# Fitting an antibody Fv to an actinomycete ferredoxin

A surface rich in glycine, serine, alanine and cysteine offers an antibody few large side chains to grip. The site on this ferredoxin from Actinomycetes is such a surface, spread over loops and short helices and interspersed with acidic and hydrophobic residues. A binder must cover its nonpolar parts while accommodating charges and exposed backbone.

Target sequence: MDEKTATRYRVTVAEDVCIGSGSCIAAAPTFFDWGDDHAARARAELVAPDEAILDCAECCPVGAITVTDEATGRTLAP

Starting Fv: VH: EVQLVQSGPELKKPGASVKVSCKASGYTFTKAIINWVRQAPGQGLEWMGWIYTKTGEPTYADDFKGRFVFSLDTSVSTAYLQISSLKAEDTAVYYCERMKGDSNWGQGTLVTVSS VL: DIQVTQSPSSLSASVGDRVTITCITSTDVPFFLNWYQQKPGKVPKLLISGAIIPAPGVPSRFSGSGSGTDFTLTISSLQPEDVATYYCLQLRRVPFTFGQGTKVEIK

Structure prediction before any mutation:
């Protein structure tokens, strides 16, 4: 899978669709925190690959979290 | 301060229609979804669905596909719930909610359906 | 649809008691569970998001635990103002589903 070969992930949260469930903050607190307007936010935009990040993006019921391969720009999750 | 102000109570006969409004203020309306939640008298909460305020695209729980329609007027920062062909079982308080980590609820609109 | 079974349906406890309320989901919903409080005659209020994260302004006596199918809301020392019905909501999959509620009263 392309996410296995990525050297860095770019993680963004679409705050305008985020429902503020806190679920990804609870599941992956090293990667997510509260942003403005009580929406979720990535703590850092660029991070080392980690399956927990992909899992959060894939599990989000509103699809608010996007993970891309930093080098190629290819979407890895959702 | 975030506020959601709903329209007043409605008394309707079976077969009629009703349109509940939910006017938002204190934030950018298109930056948060609006949930709709029903509570029949003496009963628990029931999730009805949401509407994406940026696109107007609704999502409904299965029990609310059909007679229940979510809509928007973004020019006045207002969400709407329309219920057609009202039944006695539709008697409930209907809430709108701005779902964020701090969650804000409208005051609820009682719709009473009786013959 | 994901079923959510909340227990107990009601309870009566004294001021200062530790109160626990549980929700069990029919399938795994890792951290995708909220807790709400509805005081008599009032609108619902978010207490806990992500199963474990208190919402802003929520007193420290409220805590949530669980991450799979078994979730608990704990009130460490019940206060008179905590008389309410408490609901959990799973939000892992549409349709989102509430538990049936737990009515908490003071003895």
């Amino acid at each position: 899978m392309d996410e296995k070969t990525a050297t860095r992930y770019r993680v963004t949260v679409a705050e305008d669709v985020c429902i503020g469930s806190g679920s990804c903050i609870a599941a992956a607190p090293t990667f997510f925190d509260w942003g403005d307007d009580h929406a979720a936010r990535a703590r850092a935009e660029l991070v080392a690959p980690d399956e927990a990040i992909l899992d959060c993006a894939e599990c989000c019921p509103v699809g608010a979290i996007t993970v891309t391969d930093e080098a190629t720009g290819r979407t890895l999750a959702p | 301060e975030v506020q959601l102000v709903q329209s007043g109570p409605e008394l309707k006969k079976p077969g009629a229609s009703v349109k509940v409004s939910c006017k938002a203020s204190g934030y950018t309306f298109t930056k948060a979804i609006i949930n709709w939640v029903r509570q029949a008298p003496g009963q628990g909460l029931e999730w009805m669905g949401w509407i994406y305020t940026k696109t107007g695209e609704p999502t409904y729980a299965d029990d609310f596909k059909g007679r229940f329609v979510f809509s928007l007027d973004t020019s006045v920062s207002t969400a709407y719930l329309q219920i057609s062909s009202l039944k006695a079982e539709d008697t409930a308080v209907y809430y709108c909610e701005r779902m964020k980590g701090d969650s804000n609820w409208g005051q609820g609109t009682l719709v009473t359906v009786s013959s | 649809d994901i079923q959510v079974t909340q227990s107990p349906s009601s309870l009566s406890a004294s001021v200062g008691d530790r109160v626990t309320i549980t929700c069990i989901t029919s399938t795994d919903v890792p951290f995708f569970l909220n807790w709400y409080q509805q005081k008599p005659g009032k609108v619902p209020k978010l207490l806990i998001s992500g199963a474990i994260i208190p919402a802003p302004g929520v007193p420290s006596r409220f805590s949530g635990s669980g991450s799979g199918t078994d979730f608990t809301l704990t009130i460490s020392s019940l206060q008179p103002e905590d008389v309410a019905t408490y609901y959990c909501l799973q939000l892992r999959r549409v349709p989102f589903t509430f538990g049936q509620g737990t009515k908490v009263e003071i003895k």

Every structure and outcome here comes from a prediction model, and no binding has been measured. Numbering runs sequentially along each chain. Binder residues are marked VH or VL, and unmarked residues belong to the target. Each variant is built from and compared with the incumbent, the best design so far, and its swaps carry forward only if it takes that place.

## VH aspartate 102 to leucine, VL phenylalanine 31 to histidine

This variant is less likely to bind, by the model, which cannot place it reliably. In the starting design, VH Asp102 hydrogen-bonds to His38, while VL Phe31 lies against Ser23, Ala26 and Ala27. Leucine cannot make that side-chain bond, and histidine is a more polar cover for the alanines, so either swap could be responsible.

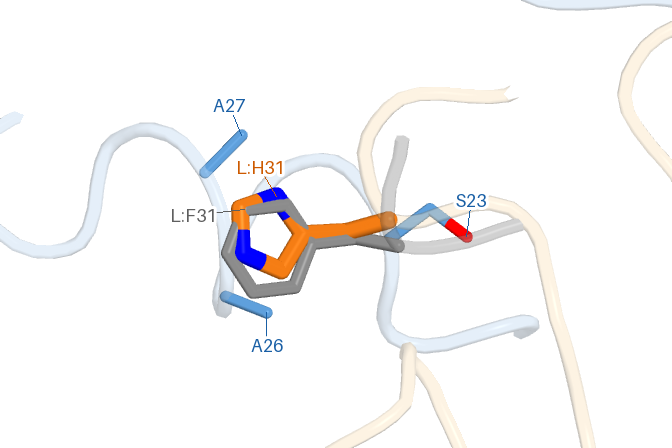
VL phenylalanine 31 to histidine beside Ser23, Ala26 and Ala27, with the old side chain gray, the new one orange and target residues blue. In every panel, a dashed line is a polar contact in that particular model; the discussion ignores those that don't recur across predictions.

## VH threonine 30 to aspartate, VH tyrosine 52 to phenylalanine

The pair is predicted to be neutral. VH position 30 only grazes Asp16 with either side chain, and VH Phe52 rests on Val17 as the tyrosine does. The hydroxyl appears dispensable in this pose.

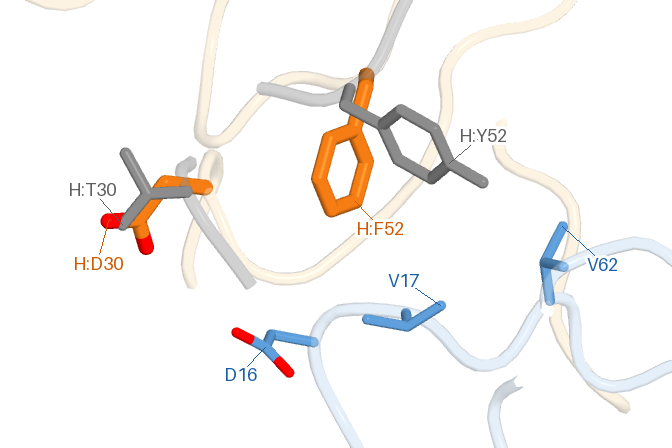
VH threonine 30 to aspartate and tyrosine 52 to phenylalanine, with Asp16, Val17 and Val62.

## VH lysine 100 to arginine, VL proline 30 to phenylalanine, VL serine 49 to glutamine

These swaps are predicted to be beneficial, and the variant becomes the incumbent. In CDR-L1, VL Phe30 reaches Ala27 and Asp55, where proline has no stable contact. VH Arg100, in CDR-H3, keeps lysine's hydrogen bond to the Glu15 backbone, exchanges the Cys18 backbone for that of Asp37, and leaves His38.

Framework residue VL Gln49 lies against Gly22 and Trp34 instead of bonding to Ser21, which also loses its contacts with VL Gly50 and VL Leu91. The added aromatic surface plausibly helps, but the contributions cannot be separated.

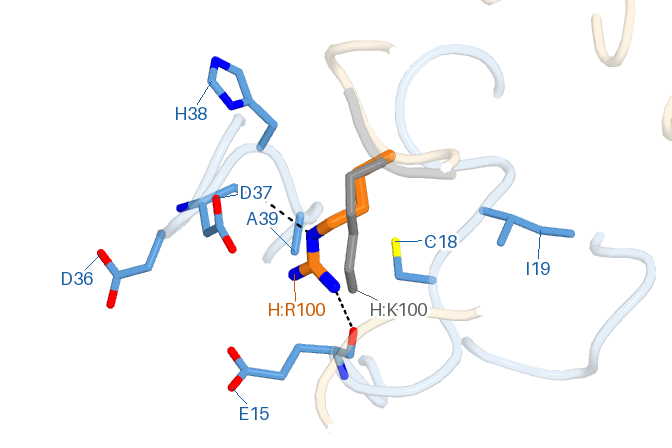
VH lysine 100 to arginine, with Glu15, Cys18, Asp37 and His38.

## VL phenylalanine 30 to leucine, VL arginine 92 to isoleucine

By the model, binding becomes far less likely, and no dependable pose emerges. The swaps replace the ring over Ala27 and Asp55 and the long CDR-L3 side chain against Cys59. Shorter, branched residues may fail to reach this helical surface.

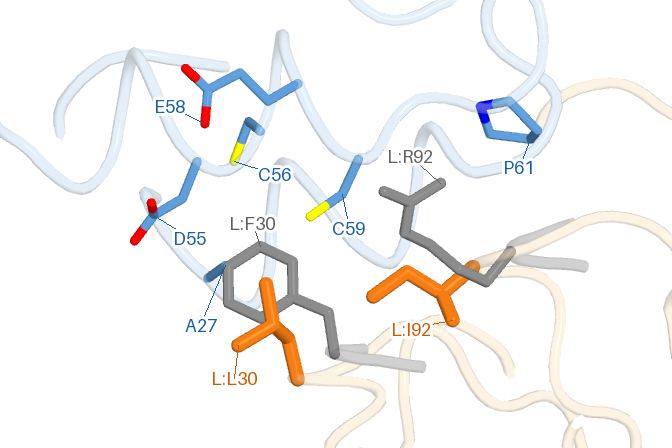
VL phenylalanine 30 to leucine and arginine 92 to isoleucine, with Ala27, Asp55 and Cys59.

## VH lysine 31 to alanine, VL glycine 50 to serine, VL isoleucine 52 to asparagine

The combination is predicted to be strongly deleterious, and its placement is uncertain. In the incumbent, VH Lys31 only brushes Asp16, which points suspicion toward CDR-L2. There, serine adds bulk near Gly22, Ser23 and Ala26, and asparagine replaces a hydrophobic contact on Ala26 with a polar group.

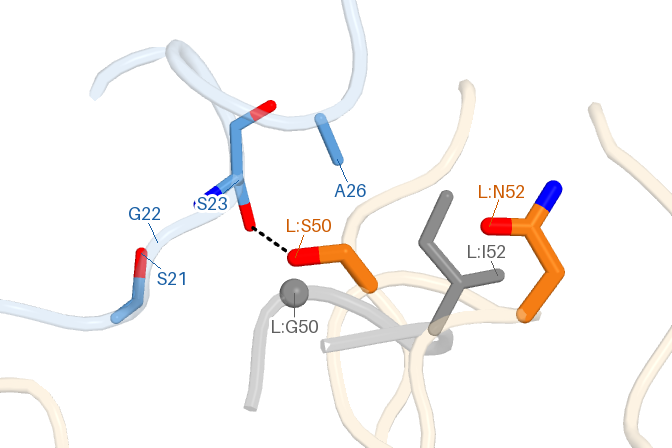
VL glycine 50 to serine and isoleucine 52 to asparagine, with Ser21, Gly22, Ser23 and Ala26.

## VL phenylalanine 31 to leucine, VL glycine 50 to asparagine

The model finds this variant much less likely to bind and settles on no pose. Leucine retains hydrophobicity but lacks the flat face that VL Phe31 presents to Ser23, Ala26 and Ala27. Asparagine may crowd the same stretch.

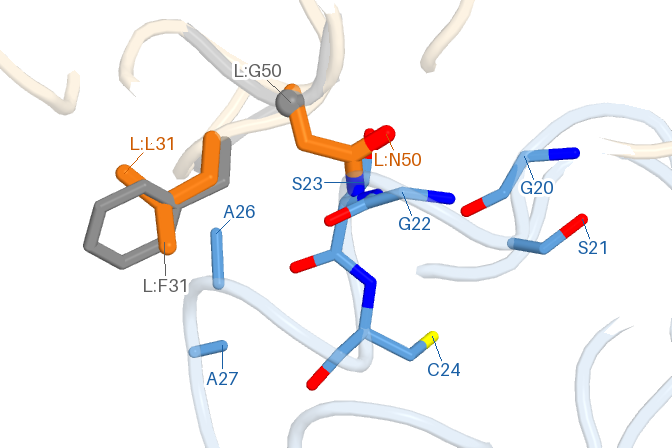
VL phenylalanine 31 to leucine and glycine 50 to asparagine, overlaid on the incumbent's pose near Ser21, Ser23, Ala26 and Ala27.

## VH lysine 31 to tyrosine, VL phenylalanine 31 to leucine, VL isoleucine 52 to tryptophan

A deleterious effect is predicted, again without a trustworthy pose. VH Lys31 is peripheral, whereas both VL swaps alter the packing around Ala26. Tryptophan evidently does not make up for the ring removed from VL position 31, and may itself be too large.

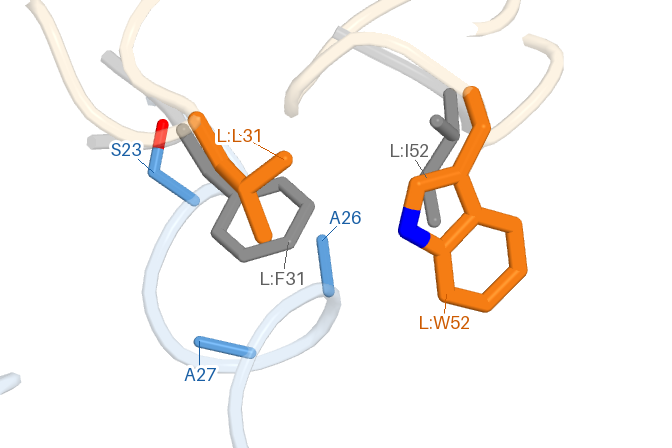
VL phenylalanine 31 to leucine and isoleucine 52 to tryptophan, with Ser23, Ala26 and Ala27.

## VH isoleucine 33 to leucine, VH arginine 100 to glycine

This variant is about as likely to bind as the incumbent, by the model. VH Leu33 preserves the contact with Ile19, but glycine gives up arginine's bonds to the Glu15 and Asp37 backbone. The pose shifts, VH Lys31 replaces VH Arg98 as the salt-bridge partner of Asp37, and VL Gln49 and VL Ile53 leave Gly22. Rearrangement may compensate for the missing side chain.

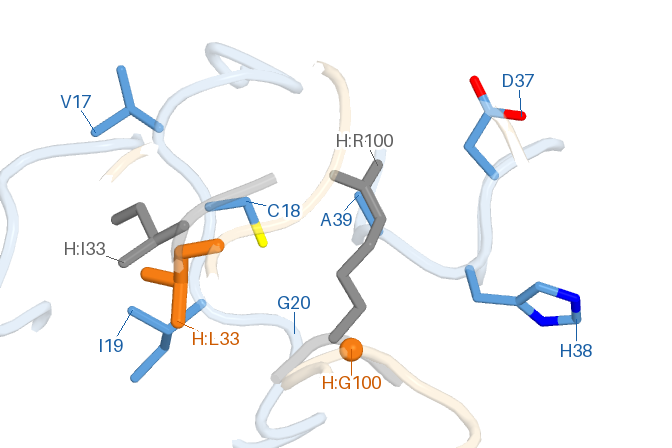
VH isoleucine 33 to leucine and arginine 100 to glycine, with Ile19, Gly20, Asp37 and His38.

## VH isoleucine 33 to tyrosine, VL valine 94 to leucine

The model rates this variant more likely to bind, making it the new incumbent. VH Tyr33, in CDR-H1, keeps the Ile19 contact, extends to Val62 and hydrogen-bonds to the Val17 backbone. A ring with a polar tip suits a loop that exposes both hydrocarbon and peptide groups. VL position 94 has no lasting contact before or after, so tyrosine is the likelier cause, although it is not tested alone.

Elsewhere, VH Trp50 gains contact with Ile19 as VL Phe96 loses it. VH Tyr52 bonds to the Asp16 backbone and VL Gly50 regains Ser21, while VH Gly101 loses its bond to His38 and VL Gln49 leaves Gly22.

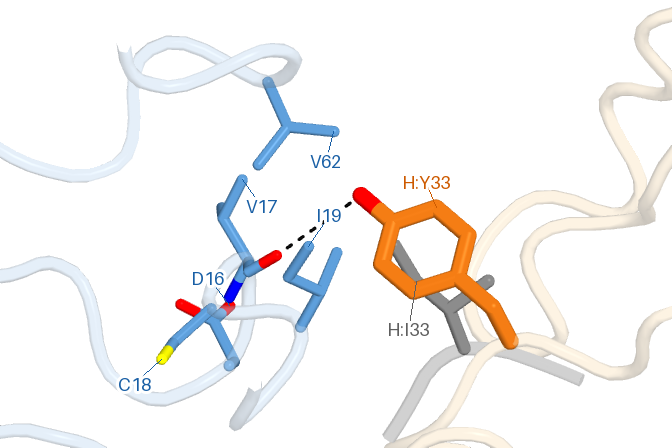
VH isoleucine 33 to tyrosine, with Val17, Ile19 and Val62.

## VH arginine 100 to lysine, VL glutamine 49 to serine

Restoring these starting residues is predicted to be deleterious. Lysine bonds to the Cys18 backbone and touches His38, relinquishing arginine's hold on Glu15 and Asp37, which here includes a salt bridge. Serine scarcely reaches Trp34, and VH Tyr33 loses its bond to Val17. New contacts with Asp16 and His38 apparently do not compensate, suggesting that at least one of the earlier swaps is useful.

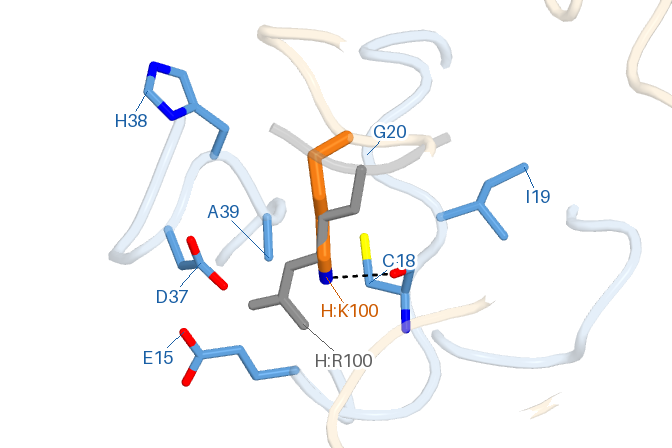
VH arginine 100 to lysine, with Glu15, Cys18, Asp37 and His38.

## VH glycine 101 to glutamine, VL phenylalanine 32 to tyrosine

The predicted effect is neutral. Glutamine, unlike glycine, packs against Trp34 and His38, and hydrogen-bonds to the latter. VL Tyr32 retains the ring's contacts with Ser23, Cys59, Cys60 and Pro61 and adds Ile19. However, VH Arg98 and VH Arg100 both release Asp37, so gains and losses may cancel.

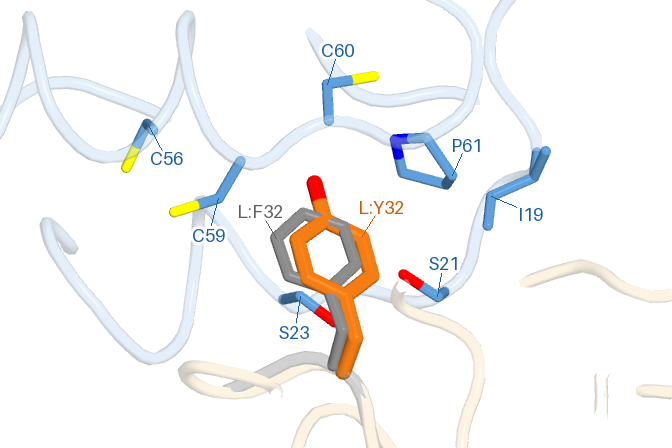
VL phenylalanine 32 to tyrosine, with Ile19, Ser23, Cys59, Cys60 and Pro61.

## VH tyrosine 52 to isoleucine, VH arginine 100 to glutamate, VL glycine 50 to asparagine

Binding is far less likely, by the model, and the pose is unresolved. Isoleucine cannot reproduce tyrosine's bond to the Asp16 backbone, and glutamate brings negative charge toward Asp37. Asparagine may obstruct the backbone pairing of VL Gly50 with Ser21. Any of these could contribute.

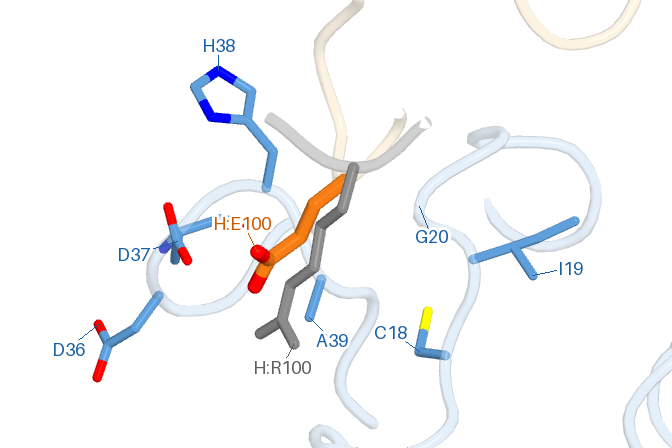
VH arginine 100 to glutamate, overlaid on the incumbent's pose near Asp36, Asp37 and His38.

## VH alanine 32 to serine, VL leucine 33 to arginine

The swaps are predicted to be beneficial, and this variant takes over as incumbent. The contacts do not explain why. Neither new residue engages the target consistently, and of the old ones only VL Leu33 grazes it, at Ser23. The salt bridges to Asp37 disappear, as does the packing of VH Asp102 on His38. An indirect effect on loop shape is possible.

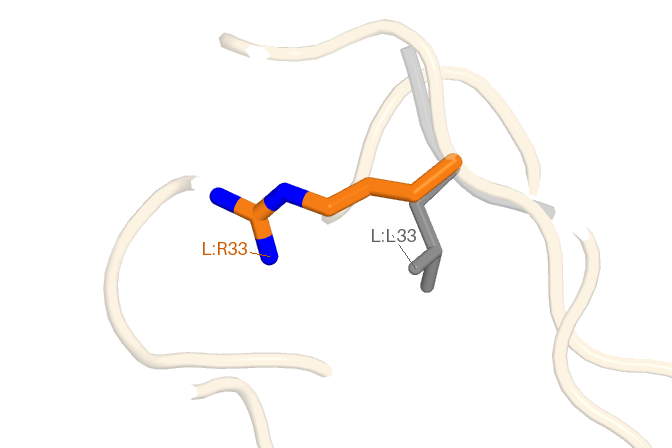
VL leucine 33 to arginine, with no target residue near enough to be drawn.

## VL phenylalanine 32 to leucine, VL isoleucine 53 to leucine

This pair leaves the Fv less likely to bind, by the model. VL Leu32 still meets Ser23, Cys59 and Pro61 but misses Cys60, and neighbouring VL Phe31 loses its backbone bond to Ser23. VL Leu53 keeps Gly22 and Ala26 and adds Ile25. VH Tyr33 also stops packing on Val17, while the Asp37 salt bridge to VH Arg98 returns. Loss of the ring seems the more probable liability.

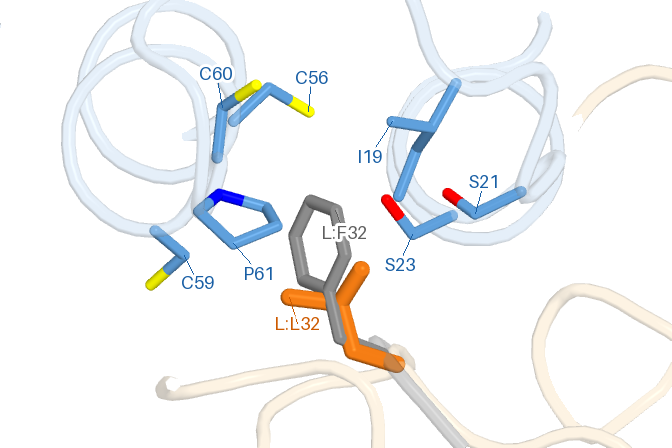
VL phenylalanine 32 to leucine, with Ser23, Cys59, Cys60 and Pro61.

## VL phenylalanine 30 to valine, VL phenylalanine 96 to aspartate

The prediction is strongly deleterious. VL Phe30 now spans Ala27, Asp55, Cys56 and Cys59, whereas valine merely skims Cys59. Aspartate abandons the contact of VL Phe96 with Pro61, and VH Met99 comes away from Ile19. Hydrophobic cover thus recedes in several places, which probably explains the size of the loss.

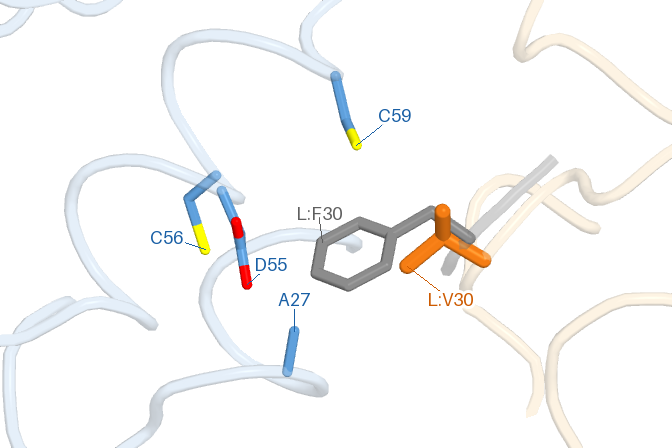
VL phenylalanine 30 to valine, with Ala27, Asp55, Cys56 and Cys59.

## VL glycine 50 to asparagine, VL arginine 92 to valine

The model makes this variant much less likely to bind and offers no credible pose. Asparagine again adds a side chain where the backbone pairs with Ser21, and valine may be too short to replace arginine against Cys59.

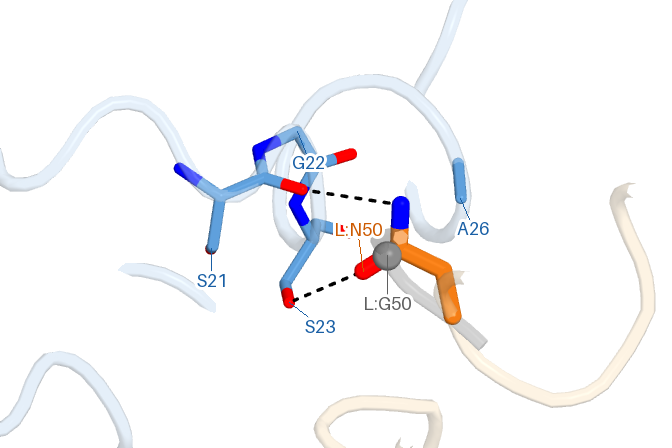
VL glycine 50 to asparagine, with Ser21, Gly22, Ser23 and Ala26.

## VH arginine 100 to glutamate, VL glycine 50 to lysine

These swaps are also predicted to be strongly deleterious, with no reliable placement. Glutamate cannot donate arginine's hydrogen bond to the Glu15 backbone, and lysine probably lacks room beside Ser21. Every replacement of VL Gly50 accompanies a large predicted loss, although none is made alone.

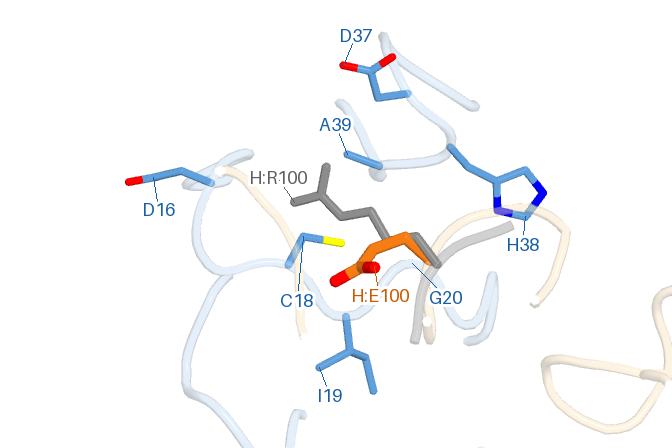
VH arginine 100 to glutamate, overlaid on the incumbent's pose near Asp16, Asp37, His38 and Ala39.

## The resulting design and what the site favors

The best design overall carries VH Ser32, Tyr33 and Arg100 with VL Phe30, Arg33, Gln49 and Leu94. By the model it is far more likely to bind than the starting Fv, although its interface is predicted with only moderate confidence.

Final Fv: VH: EVQLVQSGPELKKPGASVKVSCKASGYTFTKSYINWVRQAPGQGLEWMGWIYTKTGEPTYADDFKGRFVFSLDTSVSTAYLQISSLKAEDTAVYYCERMRGDSNWGQGTLVTVSS VL: DIQVTQSPSSLSASVGDRVTITCITSTDVFFFRNWYQQKPGKVPKLLIQGAIIPAPGVPSRFSGSGSGTDFTLTISSLQPEDVATYYCLQLRRLPFTFGQGTKVEIK

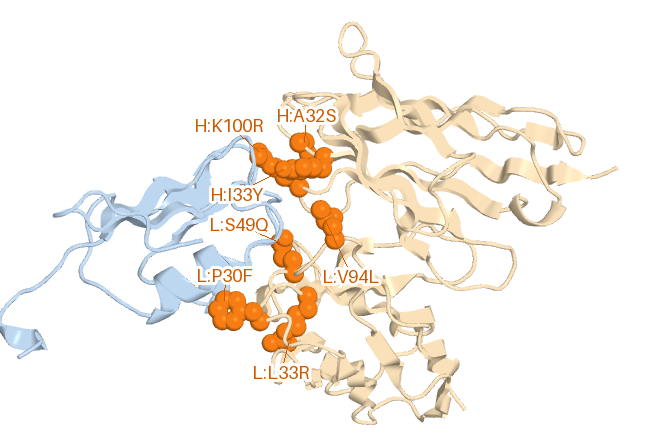
The final complex, with the target pale blue, the binder pale orange and side chains that differ from the start as orange spheres.

The predictions favor aromatic cover for the helices and the adjoining Cys60 and Pro61, supplied by VL Phe30, Phe31, Phe32 and Phe96, with tyrosine apparently tolerated at VL position 32. VL Ile52 and Ile53 add aliphatic packing on Ala26, and the long VL Arg92 reaches Cys59. Glycine is favored at VL position 50, where the backbone meets Ser21.

The loop from Glu15 to Ile19 appears to want hydrophobic packing combined with hydrogen bonds to its backbone. VH Tyr33 provides both, supported by VH Trp50 and Met99 on Ile19 and by VH Tyr52 and Arg100 on the backbone. VH Lys54 pairs with Asp16, whereas salt bridges to Asp37 seem optional.

Because the swaps come in groups, the cautions remain inferences. The predictions argue against shrinking the VL aromatics, shortening VL Arg92, adding a side chain at VL position 50, or placing an acid at VH position 100 or VL position 96.